Side-chain changes in an antibody Fv directed at a TfoX N-terminal domain-containing protein

The starting design is an antibody Fv set against a patch of helix, strand and loop on a TfoX N-terminal domain-containing protein from Bacteroidota. All complexes described here are computed models, and the outcomes drawn from them are predictions rather than measurements.

Target: MAYDEDLEKRLDAALNVFQKSISNYLSKKKMFGGLAIMYKGKMTVGIVKNDLMVRVVEGKMKDILKMDSVRPMDFTNRPLKEFIYVSSDGFKTEEELQNWIELGIEHAQNKLKQ

Starting design: VH: QVQLQESGPGLVKPSETLSLTCTVSGFSMSDLYLHWVRQAPGKGLEWLGVIRRDGSTTYNTPFTSRLTISVDTSKNQFSLKLSSVTAADTAVYYCARGHYGVMSHWGQGTLVTVSS VL: EIVLTQSPDFQSVTPKEKVTITCRASQSVGGKLHWYQQKPDQSPKLLIKHAEYEASGIPSRFSGSGSGTDFTLTINSLEAEDAATYYCQQSSSSILTFGQGTKLEIK

Numbering runs sequentially along each chain, and binder residues are marked VH or VL. VH D31, R97 and H99 gather around target S87 to D89, VH S104 and H105 hydrogen-bond to target D68, and VH Y100 bonds to target D51 while lying against R71. VL K49 bonds to the target backbone at L65, M67 and V70, and VL H50 rests on target R71 and P72.

1. The variant with VH R53Q and VL K32Y scores far below the starting design. The original residues only graze target S88 and D74, respectively, and the variant cannot be placed reliably, so the contacts do not explain the loss.

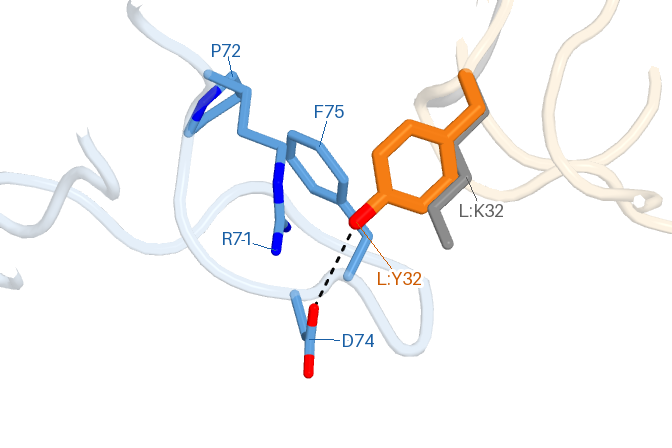
VL K32Y beside target R71, P72, D74 and F75, with the old side chain gray, the new one orange and target residues blue. Each close-up shows one of several predicted models, with close polar atoms joined by dashes; the text follows the consensus of the predictions, so the two can differ.

2. Combining VH S28F, H99L and S104Y with VL E54Y also scores far below the start, with no dependable binding position. Leucine cannot make the hydrogen bond from VH H99 to target S87, and tyrosine may be too large where VH S104 bonds to target D68.

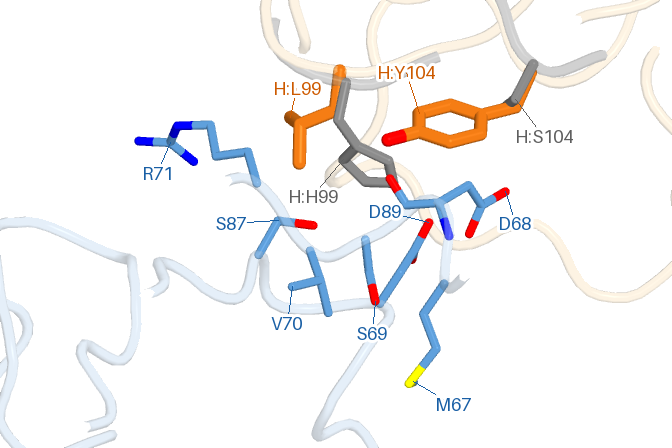
VH H99L and S104Y, laid onto the earlier pose, near target D68, S69, S87 and D89.

3. With VH R97K and VL Y53M, E54Q and S56E, the design scores far below the start. Its placement is uncertain, but the changes may disturb the salt bridge from VH R97 to target D89 and the fit of VL Y53 against target K62 and L65.

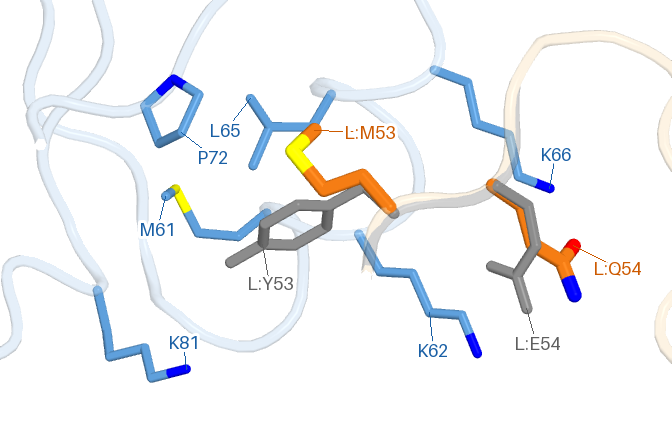
VL Y53M and E54Q, laid onto the earlier pose, near target K62, L65 and K66.

4. VH R52Q and R53N, together with VL G31N and E54D, score below the start. VL N31 keeps the backbone hydrogen bond to target D74 and adds packing, while VH H99 and Y100 gain bonds to the target backbone. Only a faint contact between VH R53 and target S88 disappears, leaving the decline unexplained.

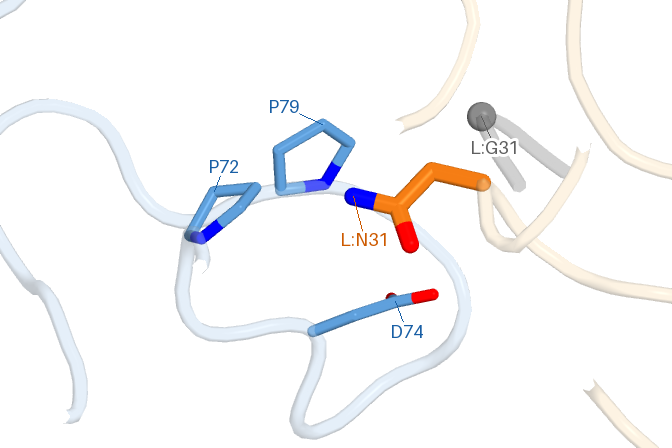
VL G31N with target P72, D74 and P79.

5. The pair VH S28G and R53Y scores about level with the start, which remains the running best. Glycine loosens the contact with target K92, and tyrosine brushes target N50 where arginine brushed S88. Neither original side chain appears essential in this setting.

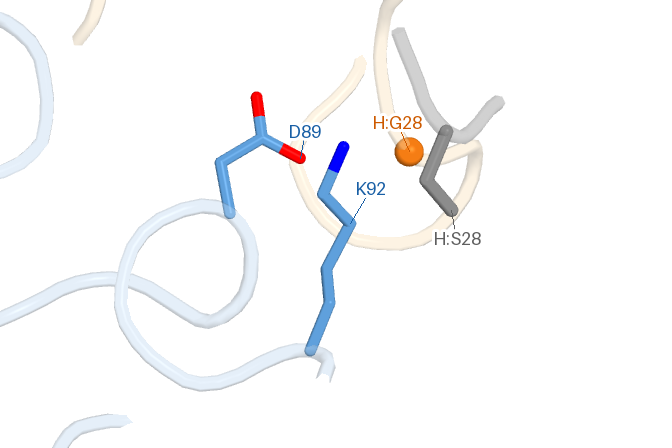
VH S28G near target D89 and K92.

6. A variant carrying VH L32H and VL E54Q scores far above the start and becomes the running best. Where leucine had no lasting contact, VH H32 lies against target D89 and hydrogen-bonds to it. VH D31 loses its unfavorable approach to that aspartate and gains a salt bridge to target K92, although VH R97 and H99 give up contacts with target D89. VL Q54 remains peripheral, so a polar partner for the carboxylate is the likelier explanation, though neither change is isolated.

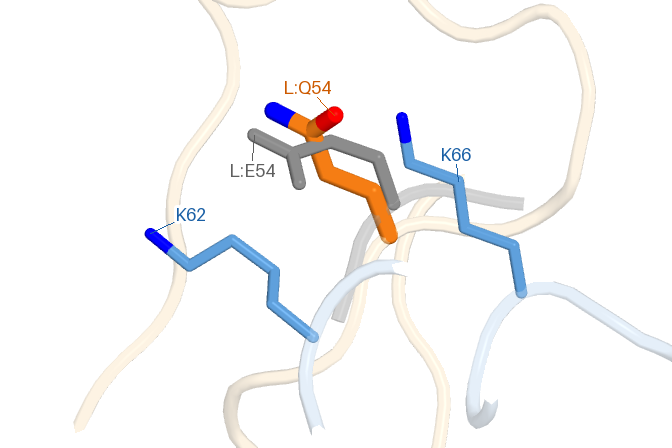
VL E54Q beside target K62 and K66.

7. Together, VL K32N and H50E score far below the running best and yield no trustworthy complex. VL H50 had covered target R71 and P72, while VL K32 just reached target D74. Glutamate might seem a natural partner for arginine, but this surface may prefer a ring.

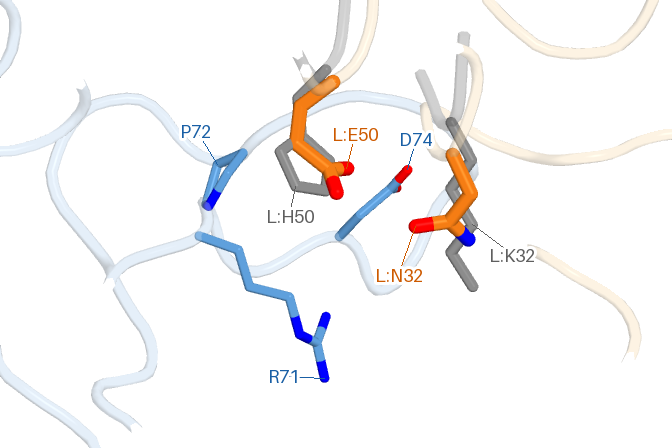
VL H50E and K32N with target R71, P72 and D74.

8. Introducing VH R97K and Y100N gives a variant that scores below the running best. VH R97 now forms a salt bridge with target D68, which lysine fails to keep despite its charge. VH N100 hydrogen-bonds to target R71 but loses the bond to D51. Both losses suggest that reach and geometry matter.

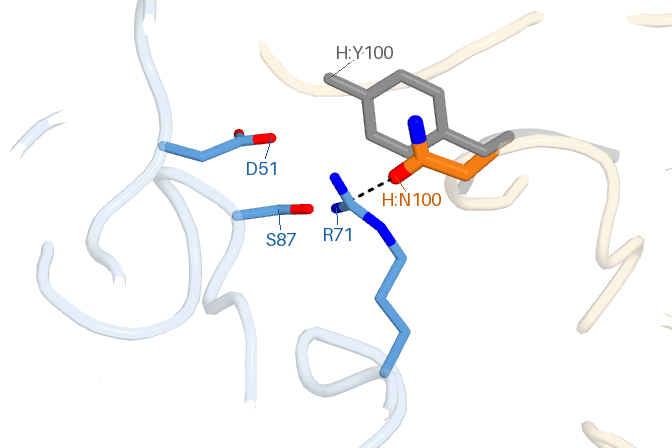
VH Y100N among target D51, R71 and S87.

9. VH Y100L with VL S28G, G31L and S56Y scores far below the running best, and its position on the target is unresolved. Leucine lacks the hydroxyl that VH Y100 offers target D51. Added bulk might also crowd VL 31 near target D74 and N77, or disrupt the backbone bond between VL S56 and target K66.

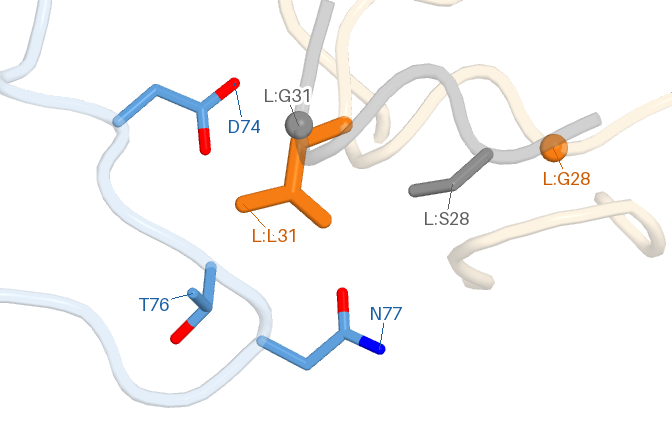
VL G31L and S28G near target D74, T76 and N77.

10. The changes VH H32N and H105Q score roughly even with the running best and are not kept. Asparagine preserves the hydrogen bond to target D89, with VH H99 taking over the packing. VH Q105 gains a bond to target D68 as VH S104 loses one, so the exchanges plausibly cancel.

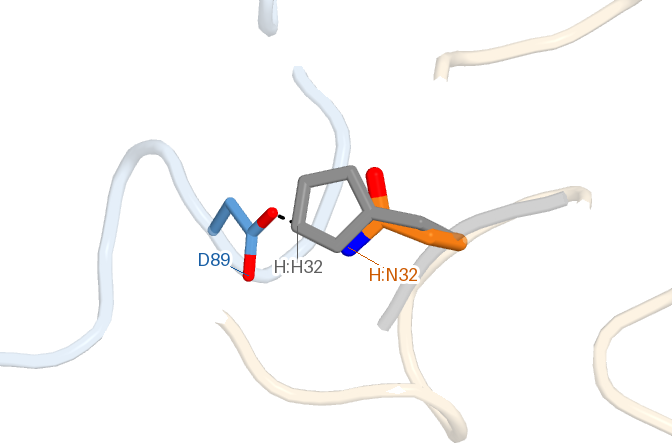
VH H32N beside target D89.

11. With VH S30T and G55L and VL H50Y and S92F, the design scores above the running best, and all four changes are carried forward. VL Y50 covers target R71 and P72 as histidine did, VL F92 makes a glancing contact with target N77, and neither VH residue engages the target steadily. Extra aromatic surface may help, but the contacts single out no cause.

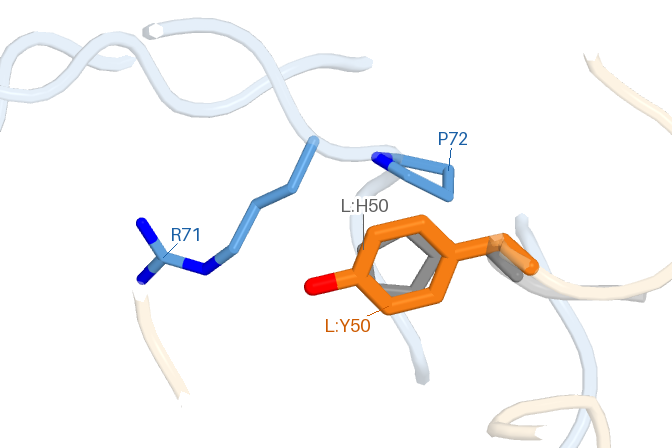
VL H50Y against target R71 and P72.

12. The combination of VH D31S, H32Y and Y100K with VL Y50H scores far below the running best. VH S31 loses the salt bridge to target K92 and the hydrogen bond to S88. VH K100 gives up target D51 and brings a positive charge beside R71. Since VH Y32 and VL H50 retain their predecessors' contacts, the charge changes are the likelier causes.

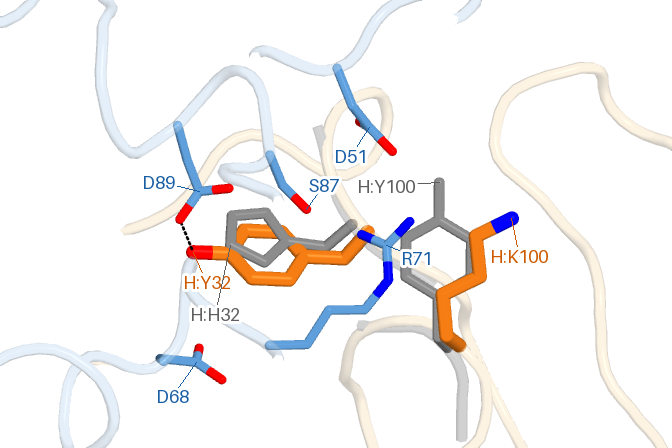
VH Y100K and H32Y with target D51, R71 and D89.

13. When VH R53D and Y100K accompany VL K32G and Y50H, the variant scores below the running best. Lysine again sits by target R71, where repulsion is likely. Also lost are two contacts that the running best has acquired, a salt bridge from VH R53 to target D51 and packing of VL K32 against target D74.

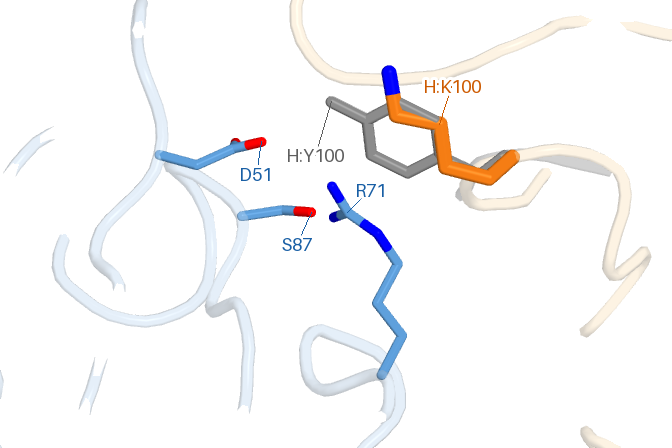
VH Y100K among target D51, R71 and S87.

14. VL K32Y, Y50H, Q54E and F92G together score far below the running best, with no reliable arrangement to inspect. Variant 1 shares VL K32Y and fares similarly, hinting that tyrosine fits poorly near target D74, although other changes accompany it both times.

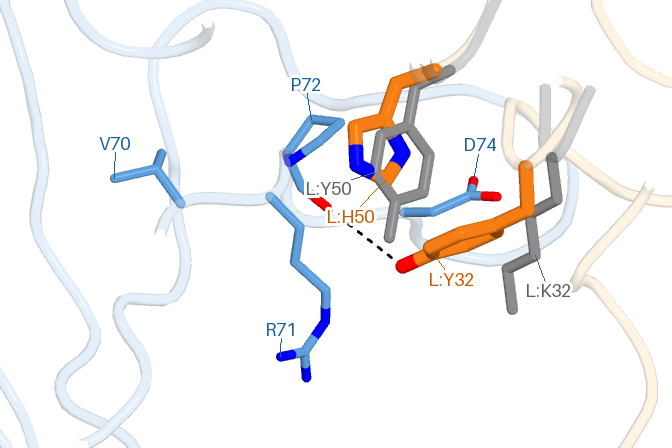
VL Y50H and K32Y near target R71, P72 and D74.

15. Pairing VH Y33W with VL Y50H scores on a par with the running best, which stays in place. VH 33 has no steady target contact as either residue, and histidine covers target R71 and P72 as tyrosine does. Either ring appears acceptable at VL 50.

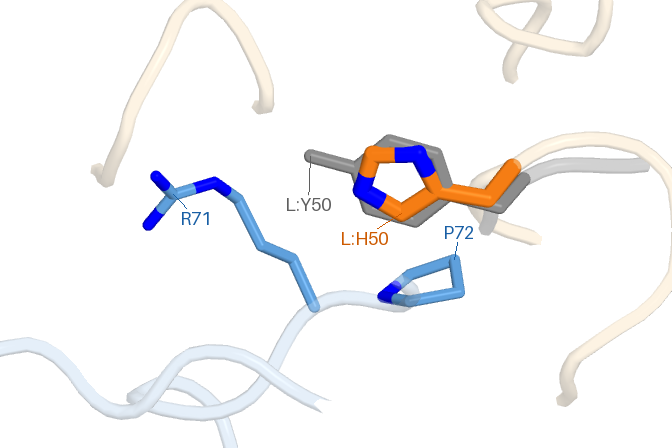
VL Y50H against target R71 and P72.

16. Pairing VH Y33W with VL A55F scores above the running best, and both changes are kept. Alanine only skimmed target K66, whereas VL F55 reaches target D68 and lies against it. The tryptophan still makes no lasting contact, so the added packing is the more plausible source of the gain.

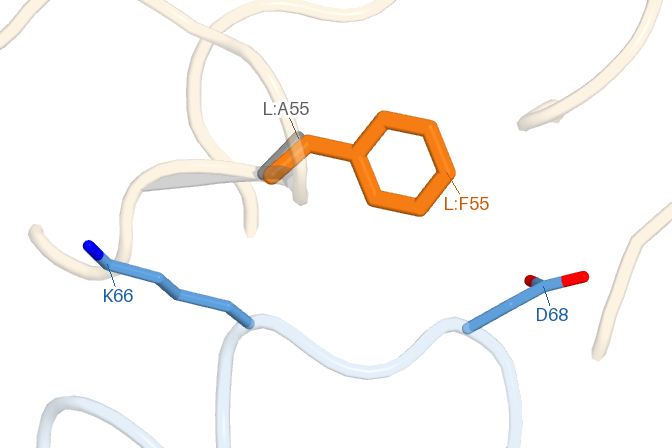
VL A55F with target K66 and D68.

17. A variant with VH R97H and VL K32A scores below the running best. Histidine, shorter and mostly neutral, loses the salt bridge to target D68, and alanine falls short of target D74. The VH R53 bridge to target D51 and the VH H32 packing against target D89 also go. New contacts from VL E52 to target K81 and VH H99 to target S69 apparently do not compensate.

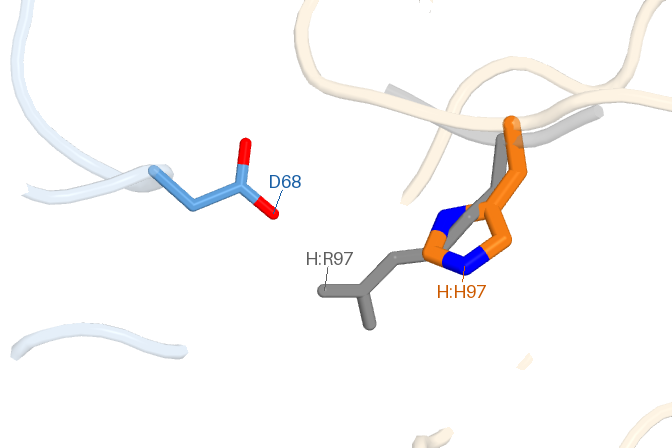
VH R97H beside target D68.

18. VH H32F with VL Y50H scores about level with the running best and is not adopted. VL H50 still covers target R71 and P72, and phenylalanine lies against target D89 without a hydrogen bond. Read alongside variant 10, this suggests that either packing or hydrogen bonding can suffice at VH 32.

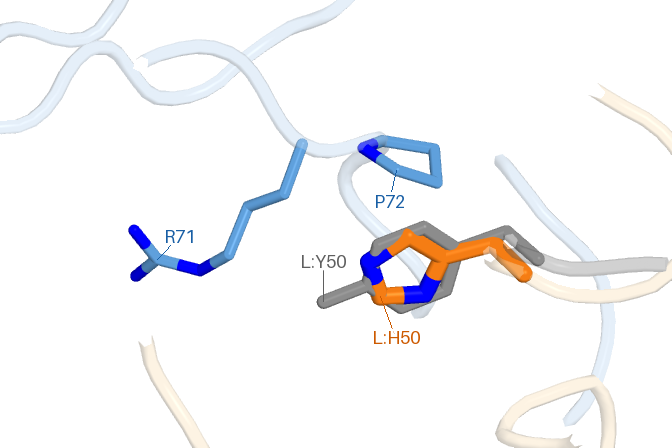
VL Y50H with target R71 and P72.

The overall best is variant 16, which scores far above the start and has a confidently predicted interface. It carries VH S30T, L32H, Y33W and G55L, with VL H50Y, E54Q, A55F and S92F.

Final design: VH: QVQLQESGPGLVKPSETLSLTCTVSGFSMTDHWLHWVRQAPGKGLEWLGVIRRDLSTTYNTPFTSRLTISVDTSKNQFSLKLSSVTAADTAVYYCARGHYGVMSHWGQGTLVTVSS VL: EIVLTQSPDFQSVTPKEKVTITCRASQSVGGKLHWYQQKPDQSPKLLIKYAEYQFSGIPSRFSGSGSGTDFTLTINSLEAEDAATYYCQQSFSSILTFGQGTKLEIK

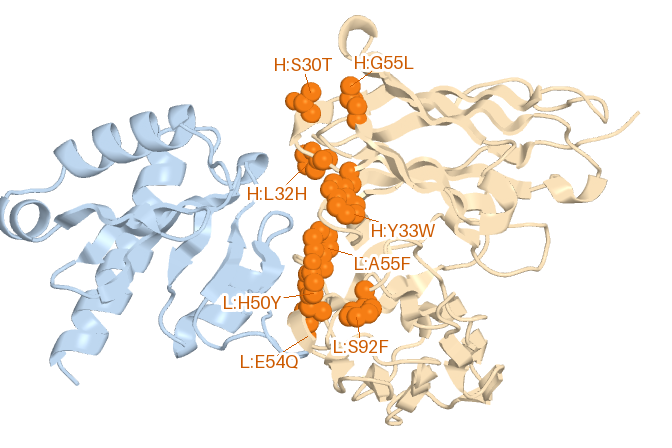
The whole final complex, with the target pale blue, the binder pale orange and side chains that differ from the start as orange spheres.

The predictions favor a binder that supplies partners for target D51, D68 and D89. Target D89 is met by VH H99 and by histidine at VH 32, where asparagine or phenylalanine also seems acceptable, while an aspartate at VH 31 pairs with target K92. Target D68 is served by a long arginine at VH 97, a small hydroxyl at VH 104 and a phenyl ring at VL 55. Target D51 pairs with VH R53 and with tyrosine at VH 100, which also lies against target R71. Tyrosine or histidine at VL 50 covers target R71 and P72, VL Y53 rests on target L65, and VL K49 and S56 hold the nearby target backbone.

Because the changes come in groups, the liabilities are inferences. The predictions disfavor replacing VH R97 or Y100, placing a positive charge beside target R71, removing the carboxylate at VH 31, and putting glutamate at VL 50. They also favor keeping VL K32, since every variant that replaces it scores below the running best despite its modest contact with the target.